Designing a minibinder against a Chromatiales thioredoxin

How can a small protein grip a surface built largely from loops? The site on this thioredoxin from Chromatiales combines a tryptophan and other nonpolar side chains with backbone groups and positive charges. A binder has to cover the greasy parts without depriving the polar ones of hydrogen-bond partners. All structures and binding effects here are predictions from computer-built interfaces, with nothing measured.

Target sequence: MTLLPPVVVADARFDLDSYKGKVVYVDFWASWCTPCRASFPFMQSLAEEYGDSLQIVAINVDKNRADADRFLERFNINFDIVYDSEGVLAQSFEVKGMPTSYLYNREGQLISYHIGFRNKDIGELESAIARTINDQE

Starting binder, 78 residues: VPLEAITPEILDRLVREFARDNGDDPDFAGSNILFEAQHGITNPRSSLGRFIRYARARGVRVDLERLRNDPSYRRIFQ

Backbone model:
């Protein structure tokens, strides 16, 4: 087709459709976010445990990318990093705090989201992810 | 501009009080204020806009330039 299709948001930097068929865990983070230091080991362990069954996408909101890269140096990153240096994705998701995570099933449907990250939250997050991976929802 | 001393302890207390008064989690409300400051989100209904007004009503002026550019000031909100 040589005609341009109708376009609403043609240039989105994050495209959930590219992950169709996978359970997706999206995490919004910043280098200045103290609790984000705890959420990264959690995501590393999820990536190790679930492999191809779980797609983890960590979306960075730092204005200065060098600050994000300095933060990442302390971790052995085994999941996708997306840079949202202009804050467009964070605003479109209406993020209300850092970190914030979103869980999508294989059909791209939002299952849940979670604001913040505390050690007491790990069990709930793990259970939701495991159910979503093992579920036909 | 008021000449009142603004300490990290006063700002931290105000952020936590602001969060509670809005039904937000005081442990994470500062992060949204920081995000909005860094990205120039200044509309009156934003978390940053509401916090500036909240602090001003209590005699405290939030320094937007420091909030964007001063790491020691930003730590108050982290």
């Amino acid at each position: 087709m040589t005609l341009l299709p109708p376009v609403v948001v043609a240039d989105a930097r994050f495209d959930l459709d590219s992950y169709k068929g996978k359970v997706v865990y999206v995490d919004f983070w910043a280098s200045w976010c103290t609790p984000c230091r705890a959420s990264f080991p959690f995501m590393q362990s999820l990536a190790e445990e679930y492999g191809d069954s779980l797609q983890i996408v960590a979306i960075n909101v730092d204005k200065n990318r060098a600050d994000a890269d300095r933060f990442l140096e302390r971790f052995n990153i085994n999941f996708d990093i997306v840079y949202d240096s202009e804050g467009v994705l964070a605003q479109s998701f209406e993020v209300k705090g850092m970190p914030t995570s979103y869980l999508y099933n294989r059909e791209g449907q939002l299952i849940s989201y979670h604001i913040g990250f505390r050690n007491k939250d790990i069990g709930e997050l793990e259970s939701a992810i495991a159910r979503t991976i093992n579920d036909q929802e | 501009v008021p000449l009142e001393a603004i300490t990290p302890e006063i700002l931290d207390r105000l952020v936590r009080e602001f969060a509670r008064d809005n039904g937000d989690d005081p442990d994470f409300a500062g992060s949204n204020i920081l995000f909005e400051a860094q990205h120039g989100i200044t509309n009156p209904r934003s978390s940053l806009g509401r916090f500036i007004r909240y602090a001003r009503a209590r005699g405290v002026r939030v320094d937007l330039e420091r909030l964007r550019n001063d790491p020691s000031y930003r730590r108050i909100f982290q």

The binder initially docks mainly through its second helix. Its F28 lies against target P35, G116 and R118, and its F35 against target W32, V61, M98 and their neighbours. Binder D25 and D27 form salt bridges with target R118. Each round alters the best design so far and is compared with it; substitutions always refer to the binder.

Round 1. What does D12A/F28N/E36Q do to the starting design?

Result: It is far more likely to bind, by the model, and all three substitutions carry forward. In helix 2, N28 keeps the old ring's contacts with target P35 and R118 and adds a hydrogen bond to the target's F117 backbone. Q36 bonds to the backbone of target K96, where E36 had no lasting partner. Position 12, in helix 1, stays off the interface. The pose shifts, and binder D24 takes over the salt bridge to target R118. The new backbone bonds may help, but no substitution can be credited alone.

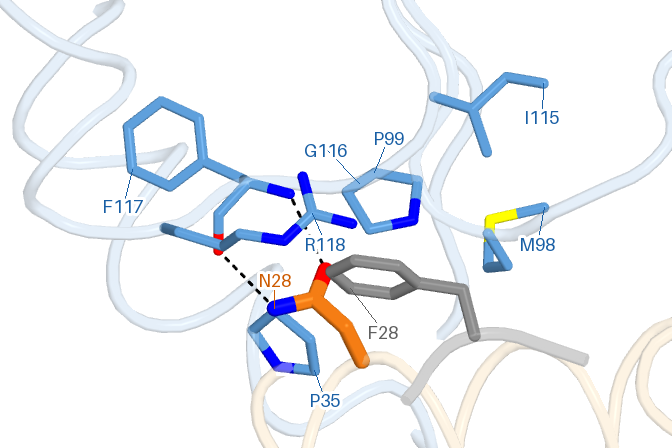
F28N near target P35, F117 and R118, with the old side chain gray, the new one orange and target residues blue. Each close-up shows one of several predicted models, with close polar atoms joined by dashes; the text goes by what most predictions agree on, which may be fewer bonds.

Round 2. How does D24H/N28H/R74F fare?

Result: The variant falls far behind in the prediction. The model cannot place it reliably, so its contacts are unknown. D24H removes the loop carboxylate that paired with target R118, N28H replaces the amide bonded to target F117, and R74F alters a helix 5 residue that only grazed target W32. Any of them could be responsible.

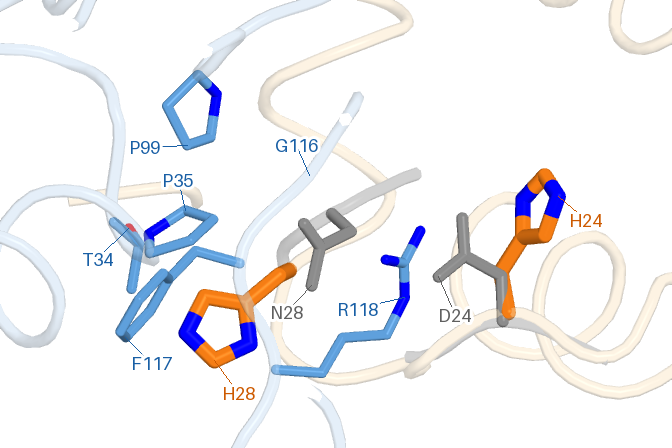
N28H and D24H, overlaid on the earlier pose, near target P35, F117 and R118.

Round 3. What about N28L by itself?

Result: It is predicted to be strongly deleterious. No dependable binding arrangement emerges. Leucine is close to asparagine in size, but its side chain cannot hydrogen-bond to the target's F117 backbone. That loss, a poor fit of its forked tip, or both may be the cause.

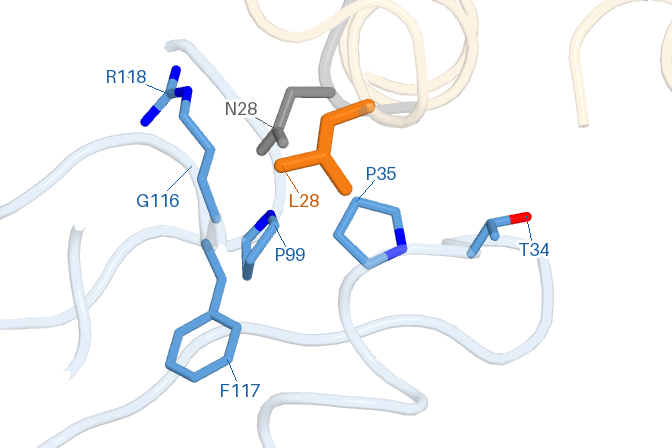
N28L, overlaid on the earlier pose, near target P35, F117 and R118.

Round 4. What follows from N32F/Q78D?

Result: The pair is expected to reduce affinity sharply. Binder N32, in helix 2, had bonded to the backbone of target M98, while the terminal Q78 lay against target W32. A phenyl ring cannot supply that bond, and aspartate is short and charged. With the docking uncertain, these remain only possible reasons.

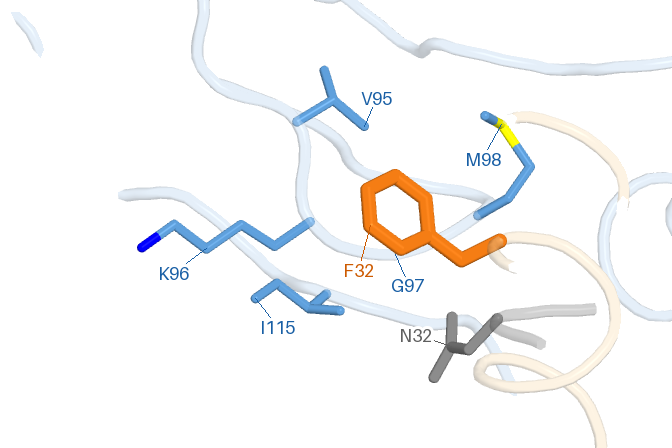
N32F near target K96, G97 and M98.

Round 5. How does the binder respond to F35P/Q38N/R74K?

Result: It becomes much less likely to bind, by the model. No trustworthy complex is produced. Binder F35 had spanned target W32, V61 and V95 through M98; proline removes that ring and tends to disrupt helices. Q38N shortens an amide that bonded to target W32 and the V61 backbone, while R74K keeps a peripheral charge.

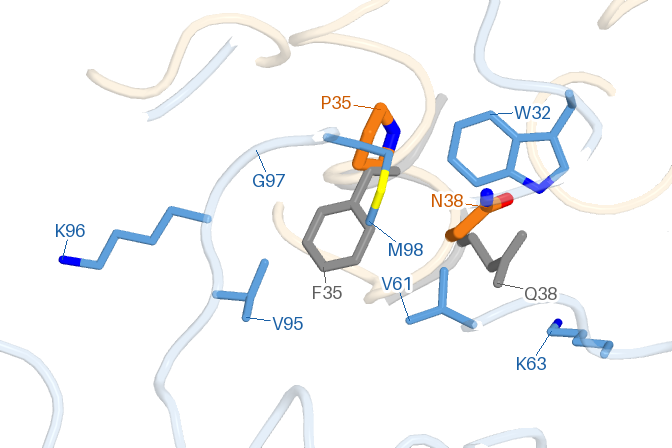
F35P and Q38N, overlaid on the earlier pose, near target W32, V61 and M98.

Round 6. What is the effect of D25S/L34F/F35L?

Result: The prediction puts it well behind. Its position on the target is unresolved. Binder D25 had only brushed target R118, whereas L34 and F35 both rested on target W32. Moving the ring one place along the helix may spoil that fit, though the three effects cannot be separated.

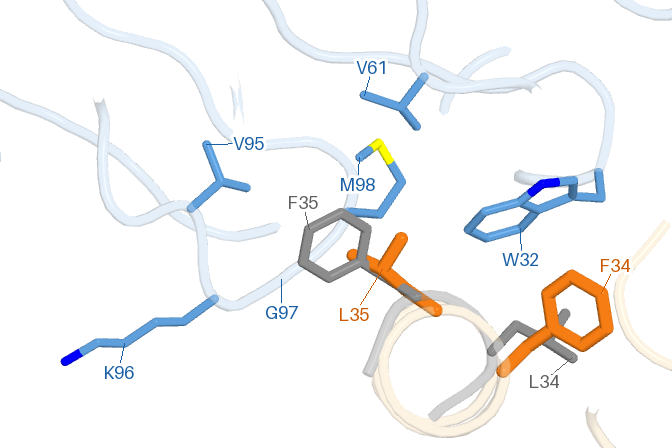
F35L and L34F, overlaid on the earlier pose, near target W32, V61 and M98.

Round 7. Where does N28V/Q38L/R74V land?

Result: It is predicted to be roughly neutral, and is not kept. V28 still meets target P35 and R118 but loses the bond to F117. L38 trades its hydrogen bonds for nonpolar contact with target W32, which V74 also reaches. Added packing may offset the lost bonds, so the F117 bond does not appear indispensable.

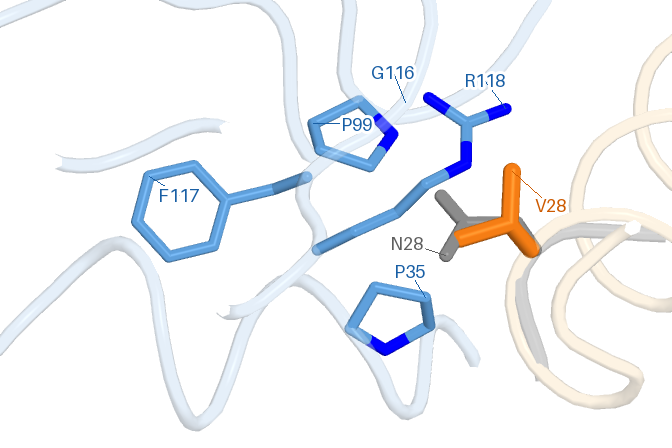
N28V near target P35, F117 and R118.

Round 8. What happens with D24H/N32R?

Result: A large drop in affinity is expected. The model settles on no convincing placement. The binder gives up both the D24 carboxylate paired with target R118 and the small N32 amide bonded to the target's M98 backbone. A long cation may also sit badly near the target's own positive charges.

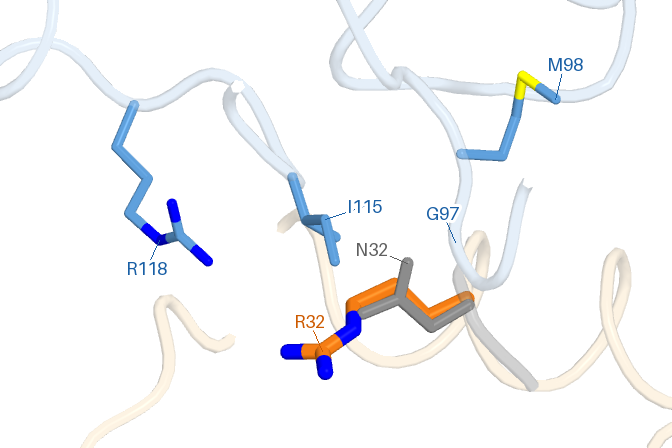
N32R, overlaid on the earlier pose, near target G97, M98 and R118.

Round 9. What does H39Q/I41F bring?

Result: The pair comes out far ahead in the prediction, and both substitutions are kept. Binder Q39, in helix 2, only skims target G87, A90 and Q91, much as H39 skimmed that region. In the following loop, F41 rests against target K96, which I41 hardly reached. A ring can lie along lysine's hydrocarbon stem, a plausible benefit, but neither substitution is tested alone.

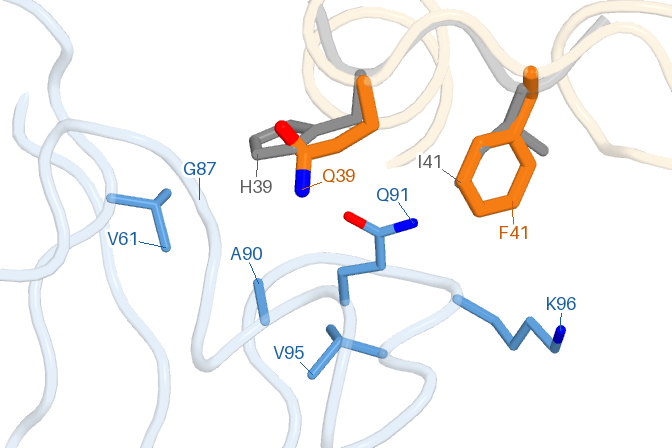
H39Q and I41F near target G87, A90, Q91 and K96.

Round 10. How does N28F/S31Y/F41W compare?

Result: This set is predicted to be highly deleterious. F28 touches more of the target, including P99 and G116, but loses the F117 backbone bond. In helix 2, Y31 reaches target W32 and C33 while giving up serine's bond to the M98 backbone. W41 adds target V95. Binder F35 loses target W32, suggesting that the extra bulk disturbs the central fit.

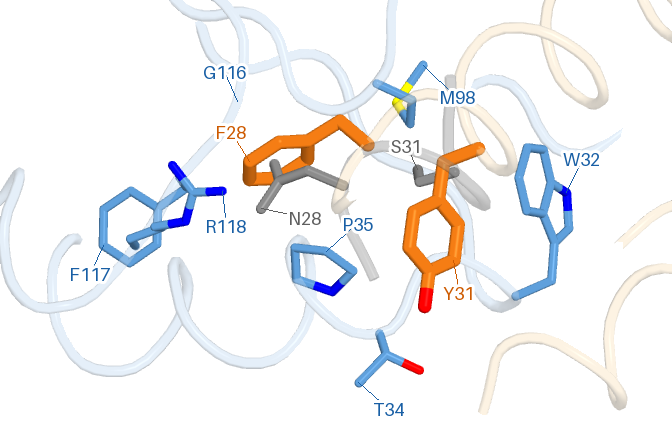
N28F and S31Y near target W32, P35, M98 and F117.

Round 11. What comes of D24E/F35L/Q78S?

Result: Binding is much less likely, by the model. E24 keeps its charge yet loses the salt bridge to target R118. L35 still meets target V95 through M98, but no longer W32, V61 or A90, and S78 also lets go of target W32. Leucine seems too small to span this patch, although all three losses could contribute.

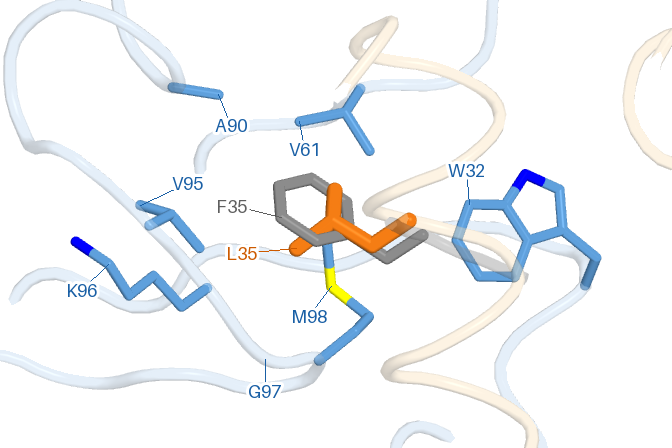
F35L near target W32, V61, A90 and M98.

Round 12. What does N28H do on its own?

Result: It is expected to enhance affinity, and it joins the best design so far. H28 preserves the F117 backbone bond and the contacts with target P35 and R118, and adds G116. Binder S31 now meets target C33, and Q39 bonds to the target's G87 backbone. Histidine plausibly combines a ring's packing with asparagine's hydrogen bonding. Its setback in round 2 came with other substitutions and an earlier background.

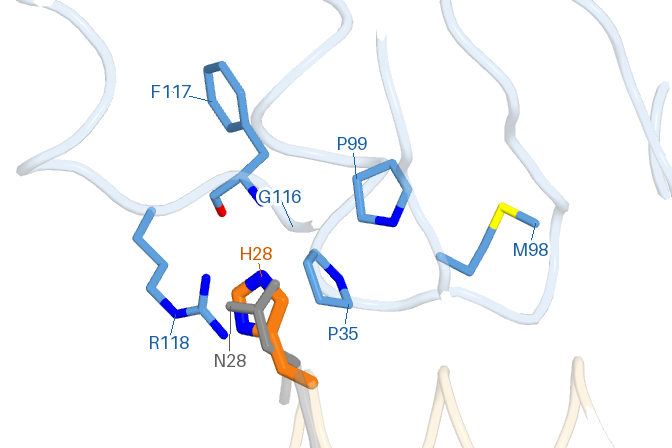
N28H near target P35, G116, F117 and R118.

Round 13. How does R68M affect the prediction?

Result: It comes out behind. Binder R68, in helix 4, sat near the like-charged target K63, while M68 makes no lasting contact. Removing that repulsion might seem helpful, but binder D24 loses its salt bridge and D27 leaves target T34 and P35. The local contacts do not explain these distant changes.

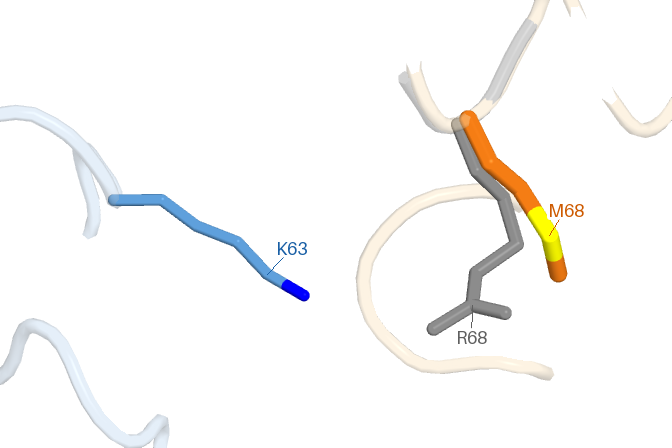
R68M near target K63.

Round 14. What about H28V/Q39F/F41I?

Result: The combination is expected to cut affinity substantially. V28 merely grazes target P35, losing G116, R118 and the F117 bond. F39 lies against target V61 and G87 instead of bonding to the backbone, and I41 loses target K96. The binder's D24 salt bridge also goes. Since valine was tolerated in round 7, the setting probably matters.

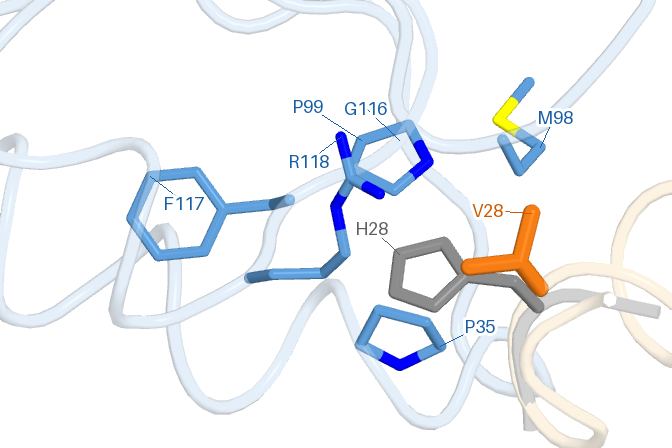
H28V near target P35, G116, F117 and R118.

Round 15. How does H28N/F35W/Q38E perform?

Result: The model rates it far less likely to bind. W35 keeps target W32, V61, A90 and M98 but loses V95 through G97. E38 has no stable partner, where Q38 bonded to the target's V61 backbone and touched K63. N28 bonds to the backbone of target M98 instead of F117. The pose shifts, perhaps to accommodate tryptophan, and the binder's D24 and D25 salt bridges disappear.

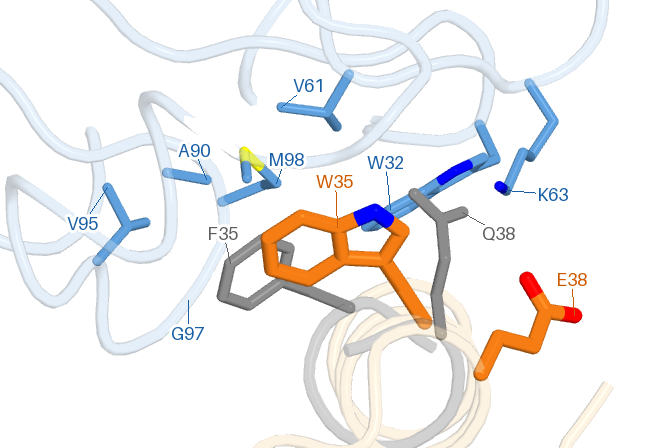
F35W and Q38E near target W32, V61, K63 and M98.

Round 16. What is the outcome of H28N/L34M/F35M?

Result: It is predicted to be deleterious. N28 keeps the F117 bond but loses target G116, and M34 meets target W32 as leucine did. Flexible M35 covers much of the old ring's patch, missing target A90 and K96. Undoing the histidine substitution could account for some or all of the decline.

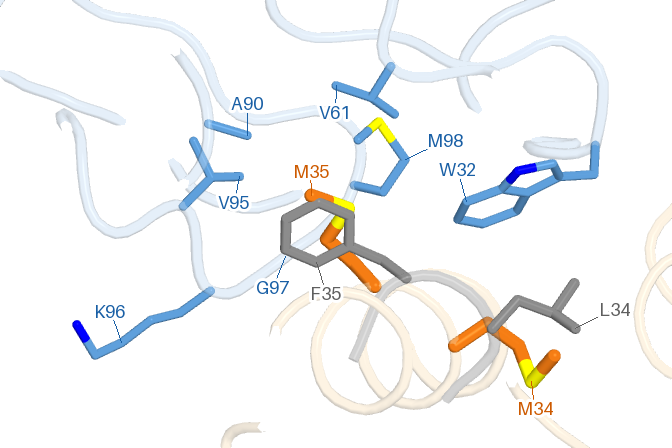
F35M and L34M near target W32, V61 and M98.

Round 17. What does L34F do alone?

Result: Lower affinity is expected. Both side chains lie against target W32, and binder R74 now touches it too. The contacts offer no clear explanation, but placing a ring beside this tryptophan is evidently no guarantee of a better prediction.

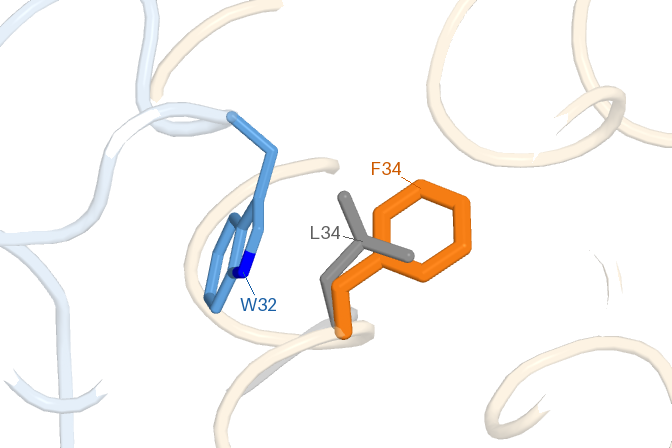
L34F beside target W32.

Round 18. How does H28F/F35Y/Q36N turn out?

Result: It trails by a wide margin in the prediction. F28 again spreads over more surface while forfeiting the F117 bond. Y35 gains a bond to the target's V95 backbone but loses V61 and A90, and N36 retains the bond to the target's K96 backbone. The binder's D24 salt bridge is lost. The new bond apparently cannot make up for these losses.

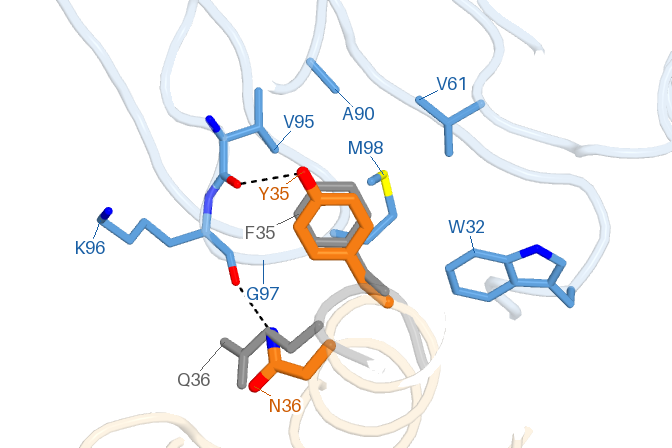
F35Y and Q36N near target W32, V95, K96 and M98.

Round 19. What results from F35V/Q38Y/F41W?

Result: The set is predicted to be severely deleterious. The model finds no credible docking. Valine is much smaller than the binder's central F35 and less suited to a helix, tyrosine replaces the amide bonded to the target's V61 backbone, and tryptophan enlarges the ring beside target K96. Their separate effects are unknown.

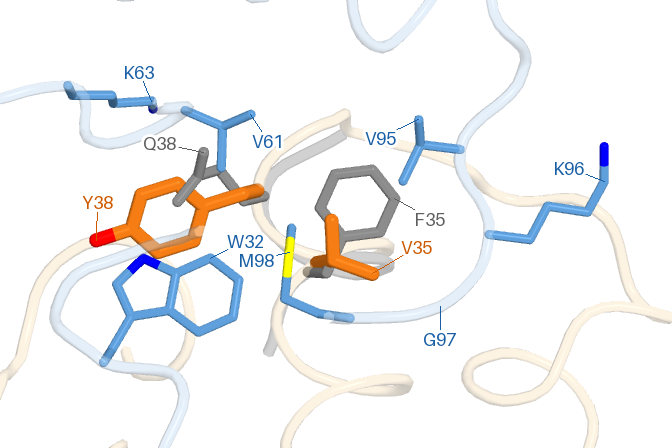
F35V and Q38Y, overlaid on the earlier pose, near target W32, V61, K63 and M98.

The best design overall comes from round 12 and differs from the start by D12A/F28H/E36Q/H39Q/I41F. It has a confidently modelled interface and is predicted to be far more likely to bind than the starting design.

Final binder: VPLEAITPEILARLVREFARDNGDDPDHAGSNILFQAQQGFTNPRSSLGRFIRYARARGVRVDLERLRNDPSYRRIFQ

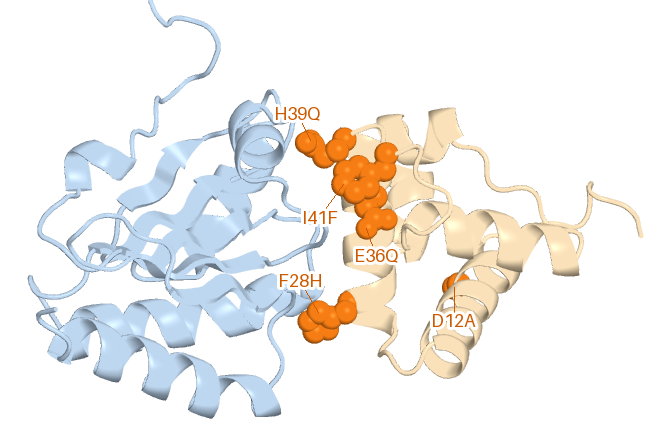
The whole final complex, with the target pale blue, the binder pale orange and side chains that differ from the start as orange spheres.

What, then, does this target want? The predictions favor a helix with a nonpolar centre and polar side chains reaching the target's loop backbone. Binder F35 spans target W32, V61, A90 and V95 through M98, and every variant replacing it falls behind, though always alongside other substitutions. Leucine is preferred to phenylalanine at binder position 34. At position 28, histidine is favored, packing against the target while bonding to its F117 backbone; leucine there is strongly disfavored.

Around that centre, the favored design uses binder N32, Q36, Q38 and Q39 to bond to the backbones of target M98, K96, V61 and G87, respectively. Binder F41 lies against target K96, and D24 and D25 pair with target R118. Support for these comes mostly from combined substitutions. The predictions argue against crowding the helix face with more large rings, giving up the acids near target R118, or assuming that removing a nearby like charge, as in R68M, will help.